# Changing a nanobody against a bacterial pilin

The target is a prepilin peptidase-dependent pilin from Enterobacterales: AILSAIGIPAYQRYIQKAAMTDMLQTMAPYKLAVELCVLDEGAPTGCEAGSKGIPTSGTSRYVSGVKVAKGVITLTGTQTLQGLAVALTPKANADGLTRWSRLCSSENATLVEVCQIL

The starting binder is a 120-residue nanobody: EVQLAESGGGLVEPGGSLRLSCAASGRISDLFEVGWGRQAPGKQRELVATITDDGNTSYVDSVKGRFTISRDNAKNTVYLQMNSLKPEDTAVYYCNALQPLYYGGLKRSWGQGTQVTVSS

Predicted complex (target, then binder):
Amino acid sequence: AILSAIGIPAYQRYIQKAAMTDMLQTMAPYKLAVELCVLDEGAPTGCEAGSKGIPTSGTSRYVSGVKVAKGVITLTGTQTLQGLAVALTPKANADGLTRWSRLCSSENATLVEVCQIL
Amino acid sequence: EVQLAESGGGLVEPGGSLRLSCAASGRISDLFEVGWGRQAPGKQRELVATITDDGNTSYVDSVKGRFTISRDNAKNTVYLQMNSLKPEDTAVYYCNALQPLYYGGLKRSWGQGTQVTVSS
């Protein structure tokens, strides 16, 4: 056995959490823009990338793509997050405030766990 | 929903090249992400190369510099050019698509697979 293998799971978990933080930061301006769009339009159905102040695309060190359609924000991961896809769905609240539902999708269960915690 | 059909697998010597093709039932430009995964015997399937609808590519480290993903929207086909093949690349290779769902979700679909064997 190699001694470096004993520490690899903790190091990988740290890197995965750092990568998810990057994804959360990348999604923040899209969430704000969609929230403002929903307030202005009364519904998310017209909130598309490239309209109503919603950015058309985006990437980061760990995010390979961002898409917005009908208010739903979709991100795909790269590098440490390769194989992870995240969908954020805006939901109307009785108070009129937008709430977000998160769907984490990956064949790598560890990525799903990290995505769901954050 | 989306149907994916792979071709181009085979037996190749180490250092050789293969080009895999994937035909999709829908327009590939309408899919959020398309790509290739592989599953070696006794291992979990892993995505190795992806390309988004905006053209952004992503690769795992083990194939960077050797594999190139591309697409041809006119032929509705995704390609994986595999160069400098190694025995460790032996696996069933699957085409993959990430499809947005009507009500705000995602579905990842896989093809039937094509065998790639790298051996002397």
């Amino acid at each position: 056995a190699i001694l470096s293998a004993i520490g690899i799971p903790a190091y990988q978990r740290y890197i995965q959490k750092a990568a998810m933080t990057d994804m959360l930061q990348t999604m923040a301006p899209y969430k704000l823009a969609v929230e403002l769009c929903v307030l202005d339009e009364g519904a998310p159905t017209g909130c598309e990338a490239g309209s109503k102040g919603i950015p058309t695309s985006g990437t980061s060190r760990y995010v390979s793509g961002v898409k917005v359609a009908k208010g739903v924000i979709t991100l795909t991961g790269t590098q440490t997050l390769q194989g992870l896809a995240v969908a954020l769905t805006p939901k109307a609240n009785a108070d009129g405030l937008t709430r977000w539902s998160r769907l984490c999708s990956s064949e790598n269960a560890t990525l799903v766990e990290v995505c769901q915690i954050l | 929903e989306v149907q994916l059909a792979e071709s181009g697998g085979g037996l190749v010597e180490p250092g050789g090249s293969l080009r895999l093709s994937c035909a999709a039932s829908g327009r590939i430009s309408d899919l959020f992400e398309v790509g290739w995964g592989r599953q070696a015997p006794g291992k979990q399937r892993e995505l190795v190369a992806t390309i988004t609808d905006d053209g952004n590519t992503s690769y795992v480290d083990s194939v960077k510099g050797r594999f190139t993903i591309s697409r041809d929207n006119a032929k509705n086909t995704v390609y994986l050019q595999m160069n400098s093949l190694k025995p460790e690349d032996t696996a069933v290779y699957y085409c993959n698509a990430l499809q947005p769902l009507y009500y705000g979700g995602l579905k990842r679909s896989w093809g039937q697979g094509t065998q790639v064997t790298v051996s002397s």

Numbering runs sequentially along each chain, without an antibody scheme. Every structure and binding effect here is computed, and none is measured.

The site is mostly beta strands, rich in small residues such as Thr74, Thr76, Ala85 and Ala87, with loops around them. The nanobody meets it with all three CDR loops and part of its framework, forming salt bridges to the target's Lys67 and Glu107. The starting design is our first running best.

## 1. Phe32Pro + Asp53Leu + Asn56Val

This mutant is predicted to bind far more loosely than the start. Originally, Phe32 in CDR1 lies against the target's Val66, Lys67, Thr74 and Thr76. In CDR2, Asp53 pairs with the target's Lys67, and Asn56 hydrogen-bonds to its Ser64 backbone. The replacements drop the ring, the charge and the amide together, and no reliable complex emerges.

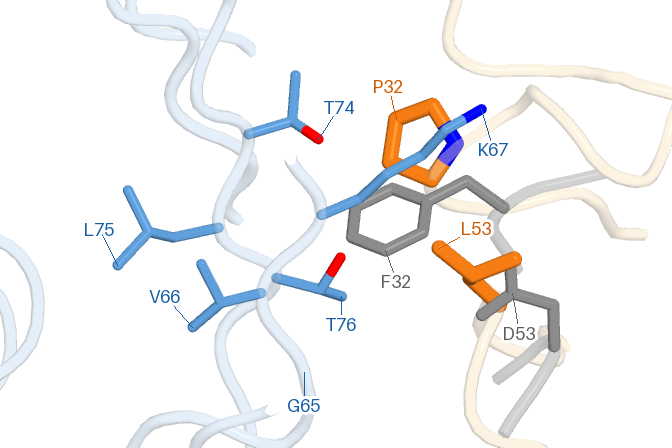
Phe32Pro and Asp53Leu near target Val66, Lys67 and Thr76, with old side chains gray, new ones orange and target residues blue. These views use one predicted model apiece and draw its polar contacts as dashes; some don't hold up in repeat predictions, and the text doesn't count them.

## 2. Thr50Tyr + Asn56His + Gly104Leu

In the calculation, this trio appears to compromise binding severely. Beforehand, Thr50 in CDR2 grazes target Gln82, Asn56 bonds to target Ser64, and the backbone of Gly104 in CDR3 bonds to target Thr89. All three grow, so crowding is plausible, but the mutant's placement is too uncertain to tell.

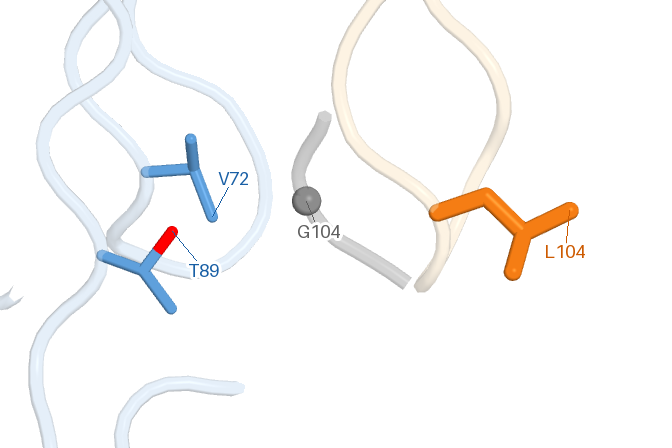
Gly104Leu, overlaid on the earlier pose, beside target Val72 and Thr89.

## 3. Glu33Pro

For Glu33Pro, predicted binding improves greatly, making it the running best. Both side chains rest on target Thr76, so the benefit may come from removing a charge or reshaping CDR1.

Elsewhere, the binder's Leu47 backbone gains a hydrogen bond to target Gln82, Pro100 meets target Thr74, and Arg108 bonds to target Ser105. Leu98 loses its packing on target Ala85, and Trp110 its bond to target Glu107.

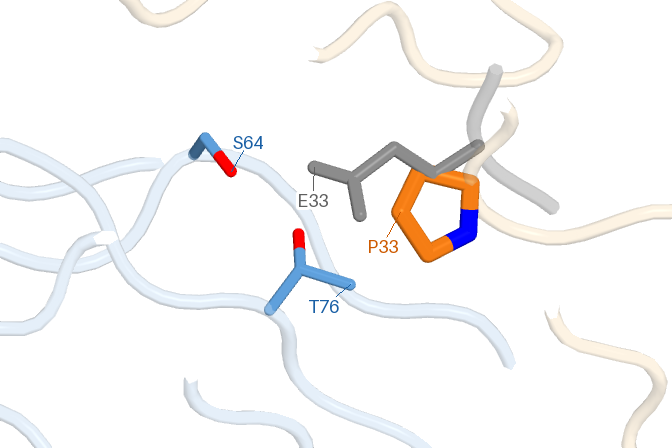
Glu33Pro beside target Ser64 and Thr76.

## 4. Arg108Leu

With Arg108Leu, the binder is expected to bind much less tightly. Leucine cannot supply this CDR3 arginine's hydrogen bond to target Ser105, and the mutant finds no dependable pose. This polar edge seems to suit a long hydrogen-bond donor.

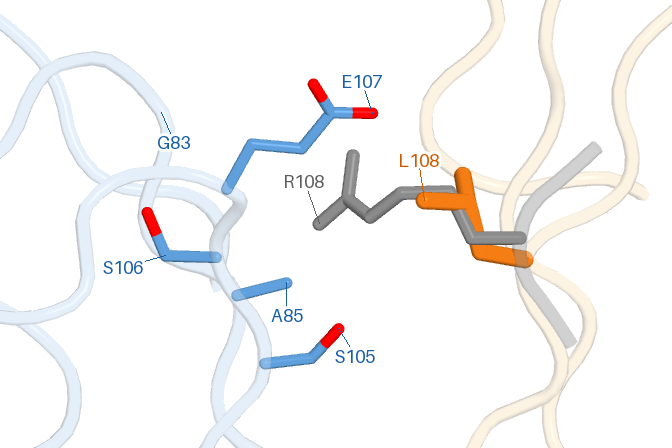
Arg108Leu near target Gly83, Ser105 and Glu107.

## 5. Thr52Asn

As a variant of the running best, Thr52Asn is a weaker binder in the model. The CDR2 threonine only brushes the target's Ser64, Gly65 and Thr76, whereas asparagine hydrogen-bonds to Thr76 and the Ser64 backbone. The contacts don't explain the decline, a reminder that added bonds need not help.

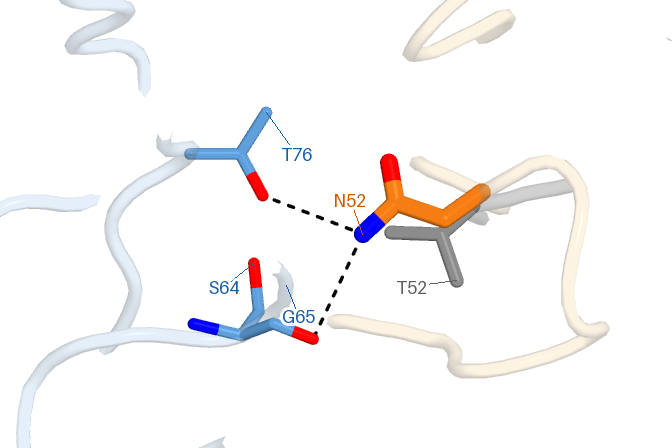
Thr52Asn beside target Ser64, Gly65 and Thr76.

## 6. Thr52Asn + Asp54Asn + Leu106Met

This combination yields a far looser predicted binder than the running best. Besides repeating Thr52Asn, it neutralizes CDR2's Asp54, which skims target Ser57. It also puts a flexible methionine where CDR3's Leu106 covers the target's Ala85, Ala87 and Leu103. No convincing complex forms, and the added changes can't be judged separately.

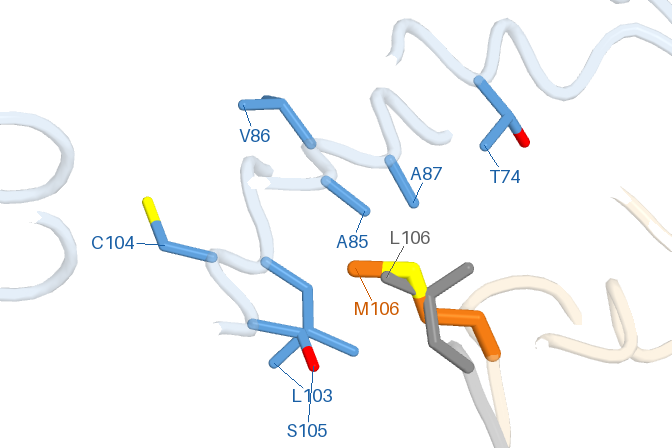
Leu106Met over target Ala85, Ala87 and Leu103.

## 7. Ser58Asn + Leu106Pro + Arg108Asn

By the calculation, these changes appear to undermine binding badly, leaving no trustworthy pose. They disturb Ser58's hydrogen bonds from CDR2 to target Thr78 and Gln82, Leu106's hydrophobic packing, and Arg108's reach to target Ser105. Proline may also distort CDR3.

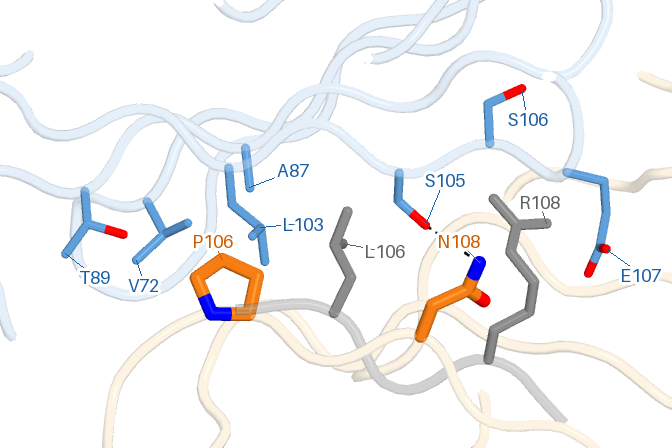
Leu106Pro and Arg108Asn near target Ala87, Leu103 and Ser105.

## 8. Pro33Thr

For Pro33Thr, binding probably improves, and it becomes the running best. Threonine still sits on target Thr76. The binder's Leu98 returns to target Ala85, and Arg108 adds bonds to the backbones of target Gly83 and Ser105. Like proline, threonine is compact and uncharged, but it may let the loop settle more comfortably.

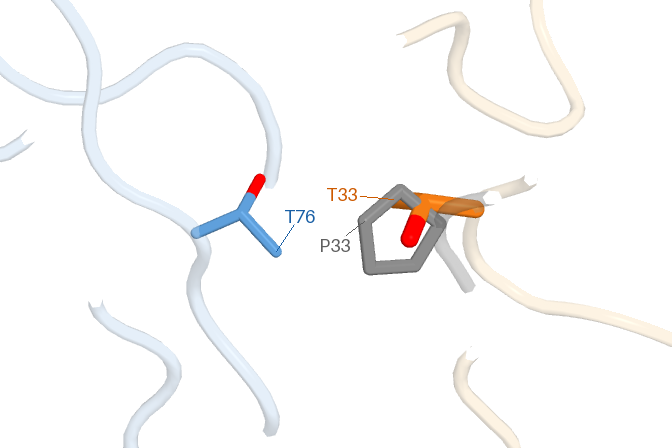
Pro33Thr against target Thr76.

## 9. Ser58Gly

With Ser58Gly, the binder is expected to bind about as tightly, so serine stays. Serine bonds to target Thr78 and Gln82, while glycine holds only Gln82, through its backbone. Neighbors may compensate: the binder's Thr50 bonds to that glutamine, and Thr52 and Asn56 lean on target Ser64.

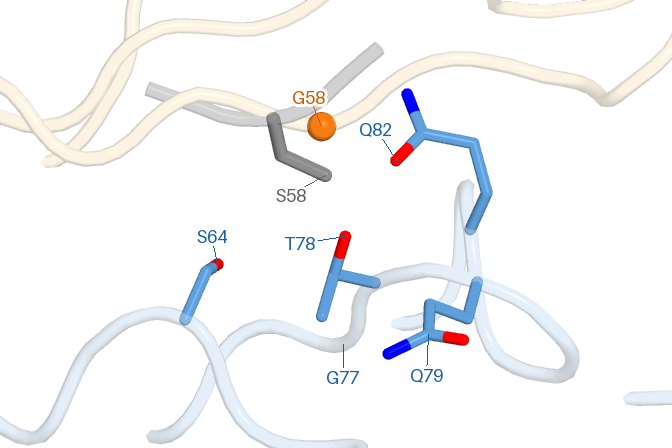
Ser58Gly near target Thr78 and Gln82.

## 10. Leu106Phe

Leu106Phe is modelled as a roughly equal binder and is not kept. The ring retains leucine's contacts and extends to the target's Thr74, Val86 and Ser105. The binder's Asp54 also gains a salt bridge to target Lys67. However, Phe32 loses target Gly65, Val66 and Thr76, perhaps offsetting the gains.

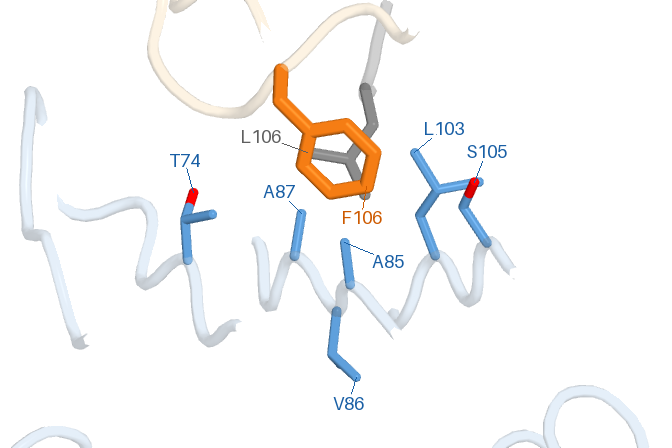
Leu106Phe over target Thr74, Ala85, Ala87 and Leu103.

## 11. Asp53Arg

Here the change is Asp53Arg, and the predicted result is a far looser binder. Aspartate forms a salt bridge with target Lys67, whereas arginine would bring like charges together. Repulsion or bulk could explain why no reliable pose appears.

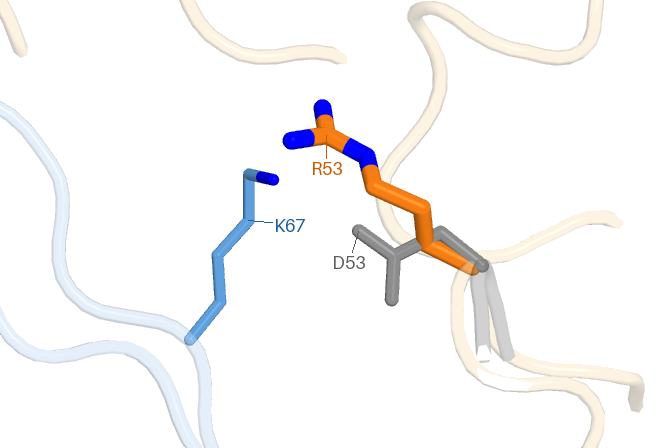
Asp53Arg, overlaid on the earlier pose, beside target Lys67.

## 12. Tyr102Phe

In the calculation, Tyr102Phe appears about neutral, so tyrosine remains. This CDR3 ring keeps its contact with target Lys70 but loses target Thr45. The hydroxyl seems to contribute little.

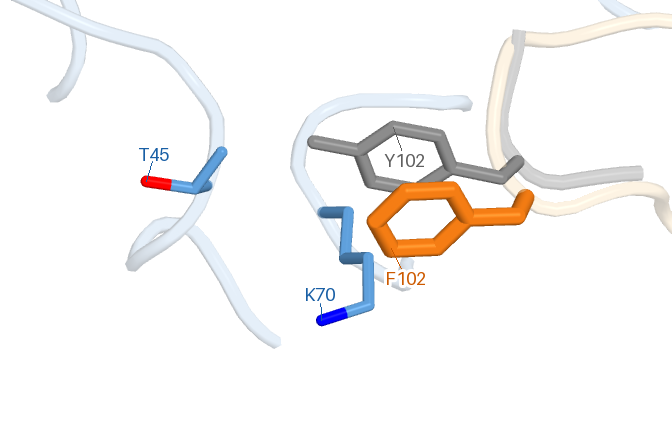
Tyr102Phe near target Thr45 and Lys70.

## 13. Leu98Phe

For Leu98Phe, predicted binding deteriorates sharply. Both residues pack from CDR3 onto target Ala85, so the contacts offer no explanation. The rigid ring may simply fit this space poorly.

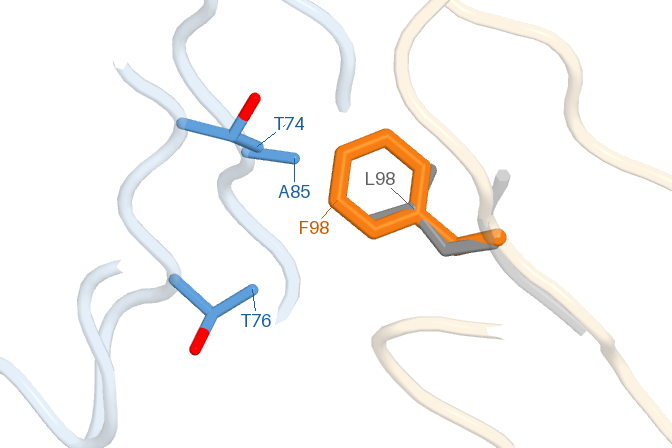
Leu98Phe near target Thr74, Thr76 and Ala85.

## 14. Phe32Tyr + Asn56Thr + Leu101Ile

With these changes, the binder is expected to bind much less tightly. Phe32 had spread across the target's Gly65 to Lys67 and Thr74 to Thr76, where an added hydroxyl might not fit. But the mutant also shortens Asn56, the partner of target Ser64, and alters CDR3's Leu101, which grazes target Val72. Its pose is uncertain, and no single cause can be assigned.

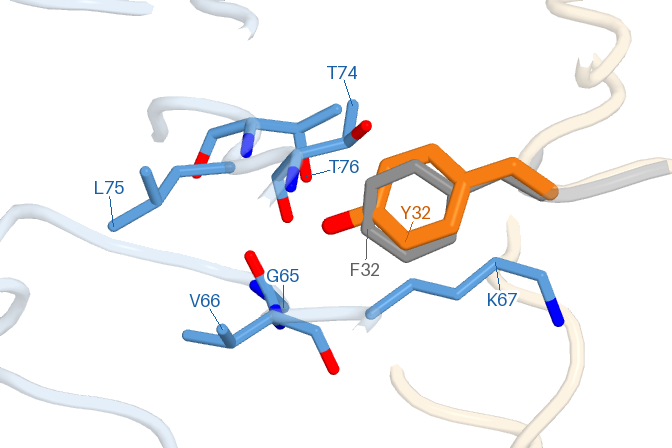
Phe32Tyr, overlaid on the earlier pose, against target Gly65 to Lys67 and Thr74 to Thr76.

## 15. Leu106Ile

Leu106Ile is predicted to be about as effective as the running best, which stands. Isoleucine covers the same hydrophobic patch plus target Val86. Meanwhile, the binder's Asp54 gains a bond to target Ser57, Asn56 loses its bond to target Ser64, and Leu98 leaves target Ala85.

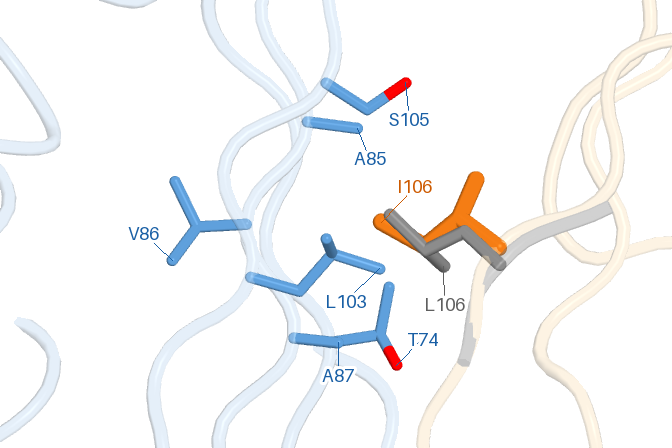
Leu106Ile over target Ala85, Val86, Ala87 and Leu103.

## 16. Val34Met + Asp54Glu + Gly104Ser

This mutant is a tighter predicted binder and becomes the running best. The longer Glu54 hydrogen-bonds to target Ser57, which aspartate only skimmed. Position 34 in CDR1 makes no steady contact before or after, and Ser104 gives up glycine's faint contact with target Val72 and Thr89.

In CDR3, Tyr102 gains packing on target Ala69 and Val72, and Tyr103 bonds to the target's Lys70 backbone. Asn56 loses its bond to target Ser64. Either the new CDR2 bond or a reseated CDR3 could help, but no change is tested alone.

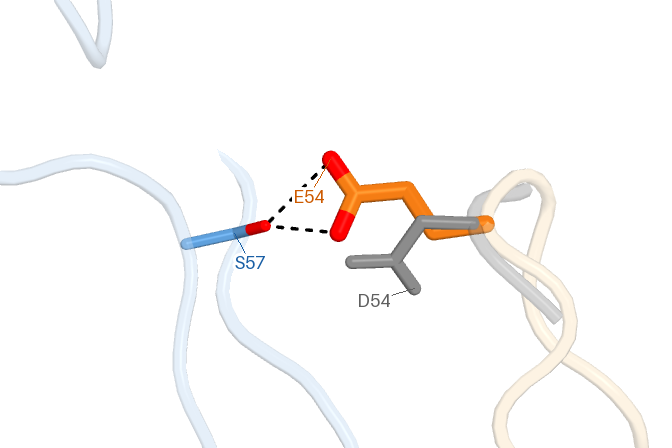
Asp54Glu beside target Ser57.

## 17. Phe32Ser

By the calculation, Phe32Ser appears to weaken binding drastically, with no credible pose. A small polar serine cannot cover the target's Gly65, Val66, Lys67, Thr74 and Thr76 as the ring does, which suggests that this packing is an anchor.

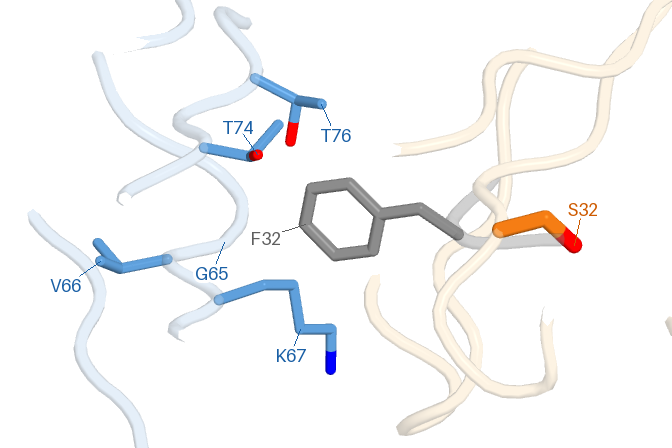
Phe32Ser near target Val66, Lys67, Thr74 and Thr76.

## What this target wants

The overall best is mutant 16, which differs from the start by Glu33Thr + Val34Met + Asp54Glu + Gly104Ser. It is predicted to bind far better, with a confidently modelled interface.

Its sequence is: EVQLAESGGGLVEPGGSLRLSCAASGRISDLFTMGWGRQAPGKQRELVATITDEGNTSYVDSVKGRFTISRDNAKNTVYLQMNSLKPEDTAVYYCNALQPLYYSGLKRSWGQGTQVTVSS

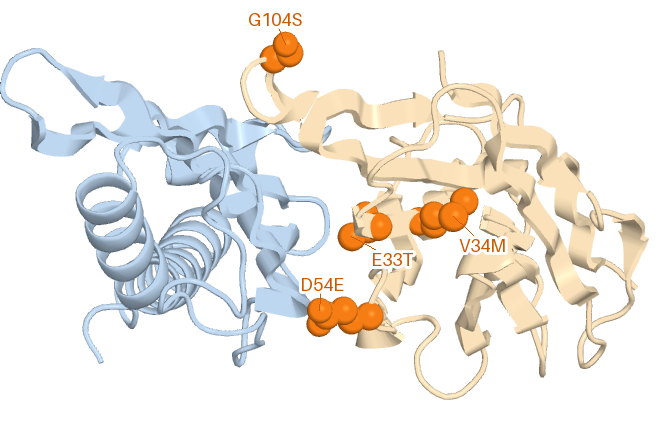
The final complex, with the target pale blue, the binder pale orange and changed side chains as orange spheres.

On the strands, the predictions favor phenylalanine at binder position 32, a compact uncharged residue at 33 (threonine does best), and leucine at 98. Position 106 accepts leucine, isoleucine or phenylalanine over the target's Ala85, Ala87 and Leu103. Either aromatic ring tried at 102 serves near target Lys70.

Among polar contacts, they favor Asp53 facing target Lys67 and Arg108 reaching target Ser105. The best design also bonds Glu54 to target Ser57 and holds target Glu107 with framework Arg45 and Trp110, though those roles are not tested individually.

The predictions argue against serine at 32, the original glutamate at 33, asparagine at 52, arginine at 53, phenylalanine at 98 and leucine at 108. Extra contacts alone are no assurance of a better predicted binder.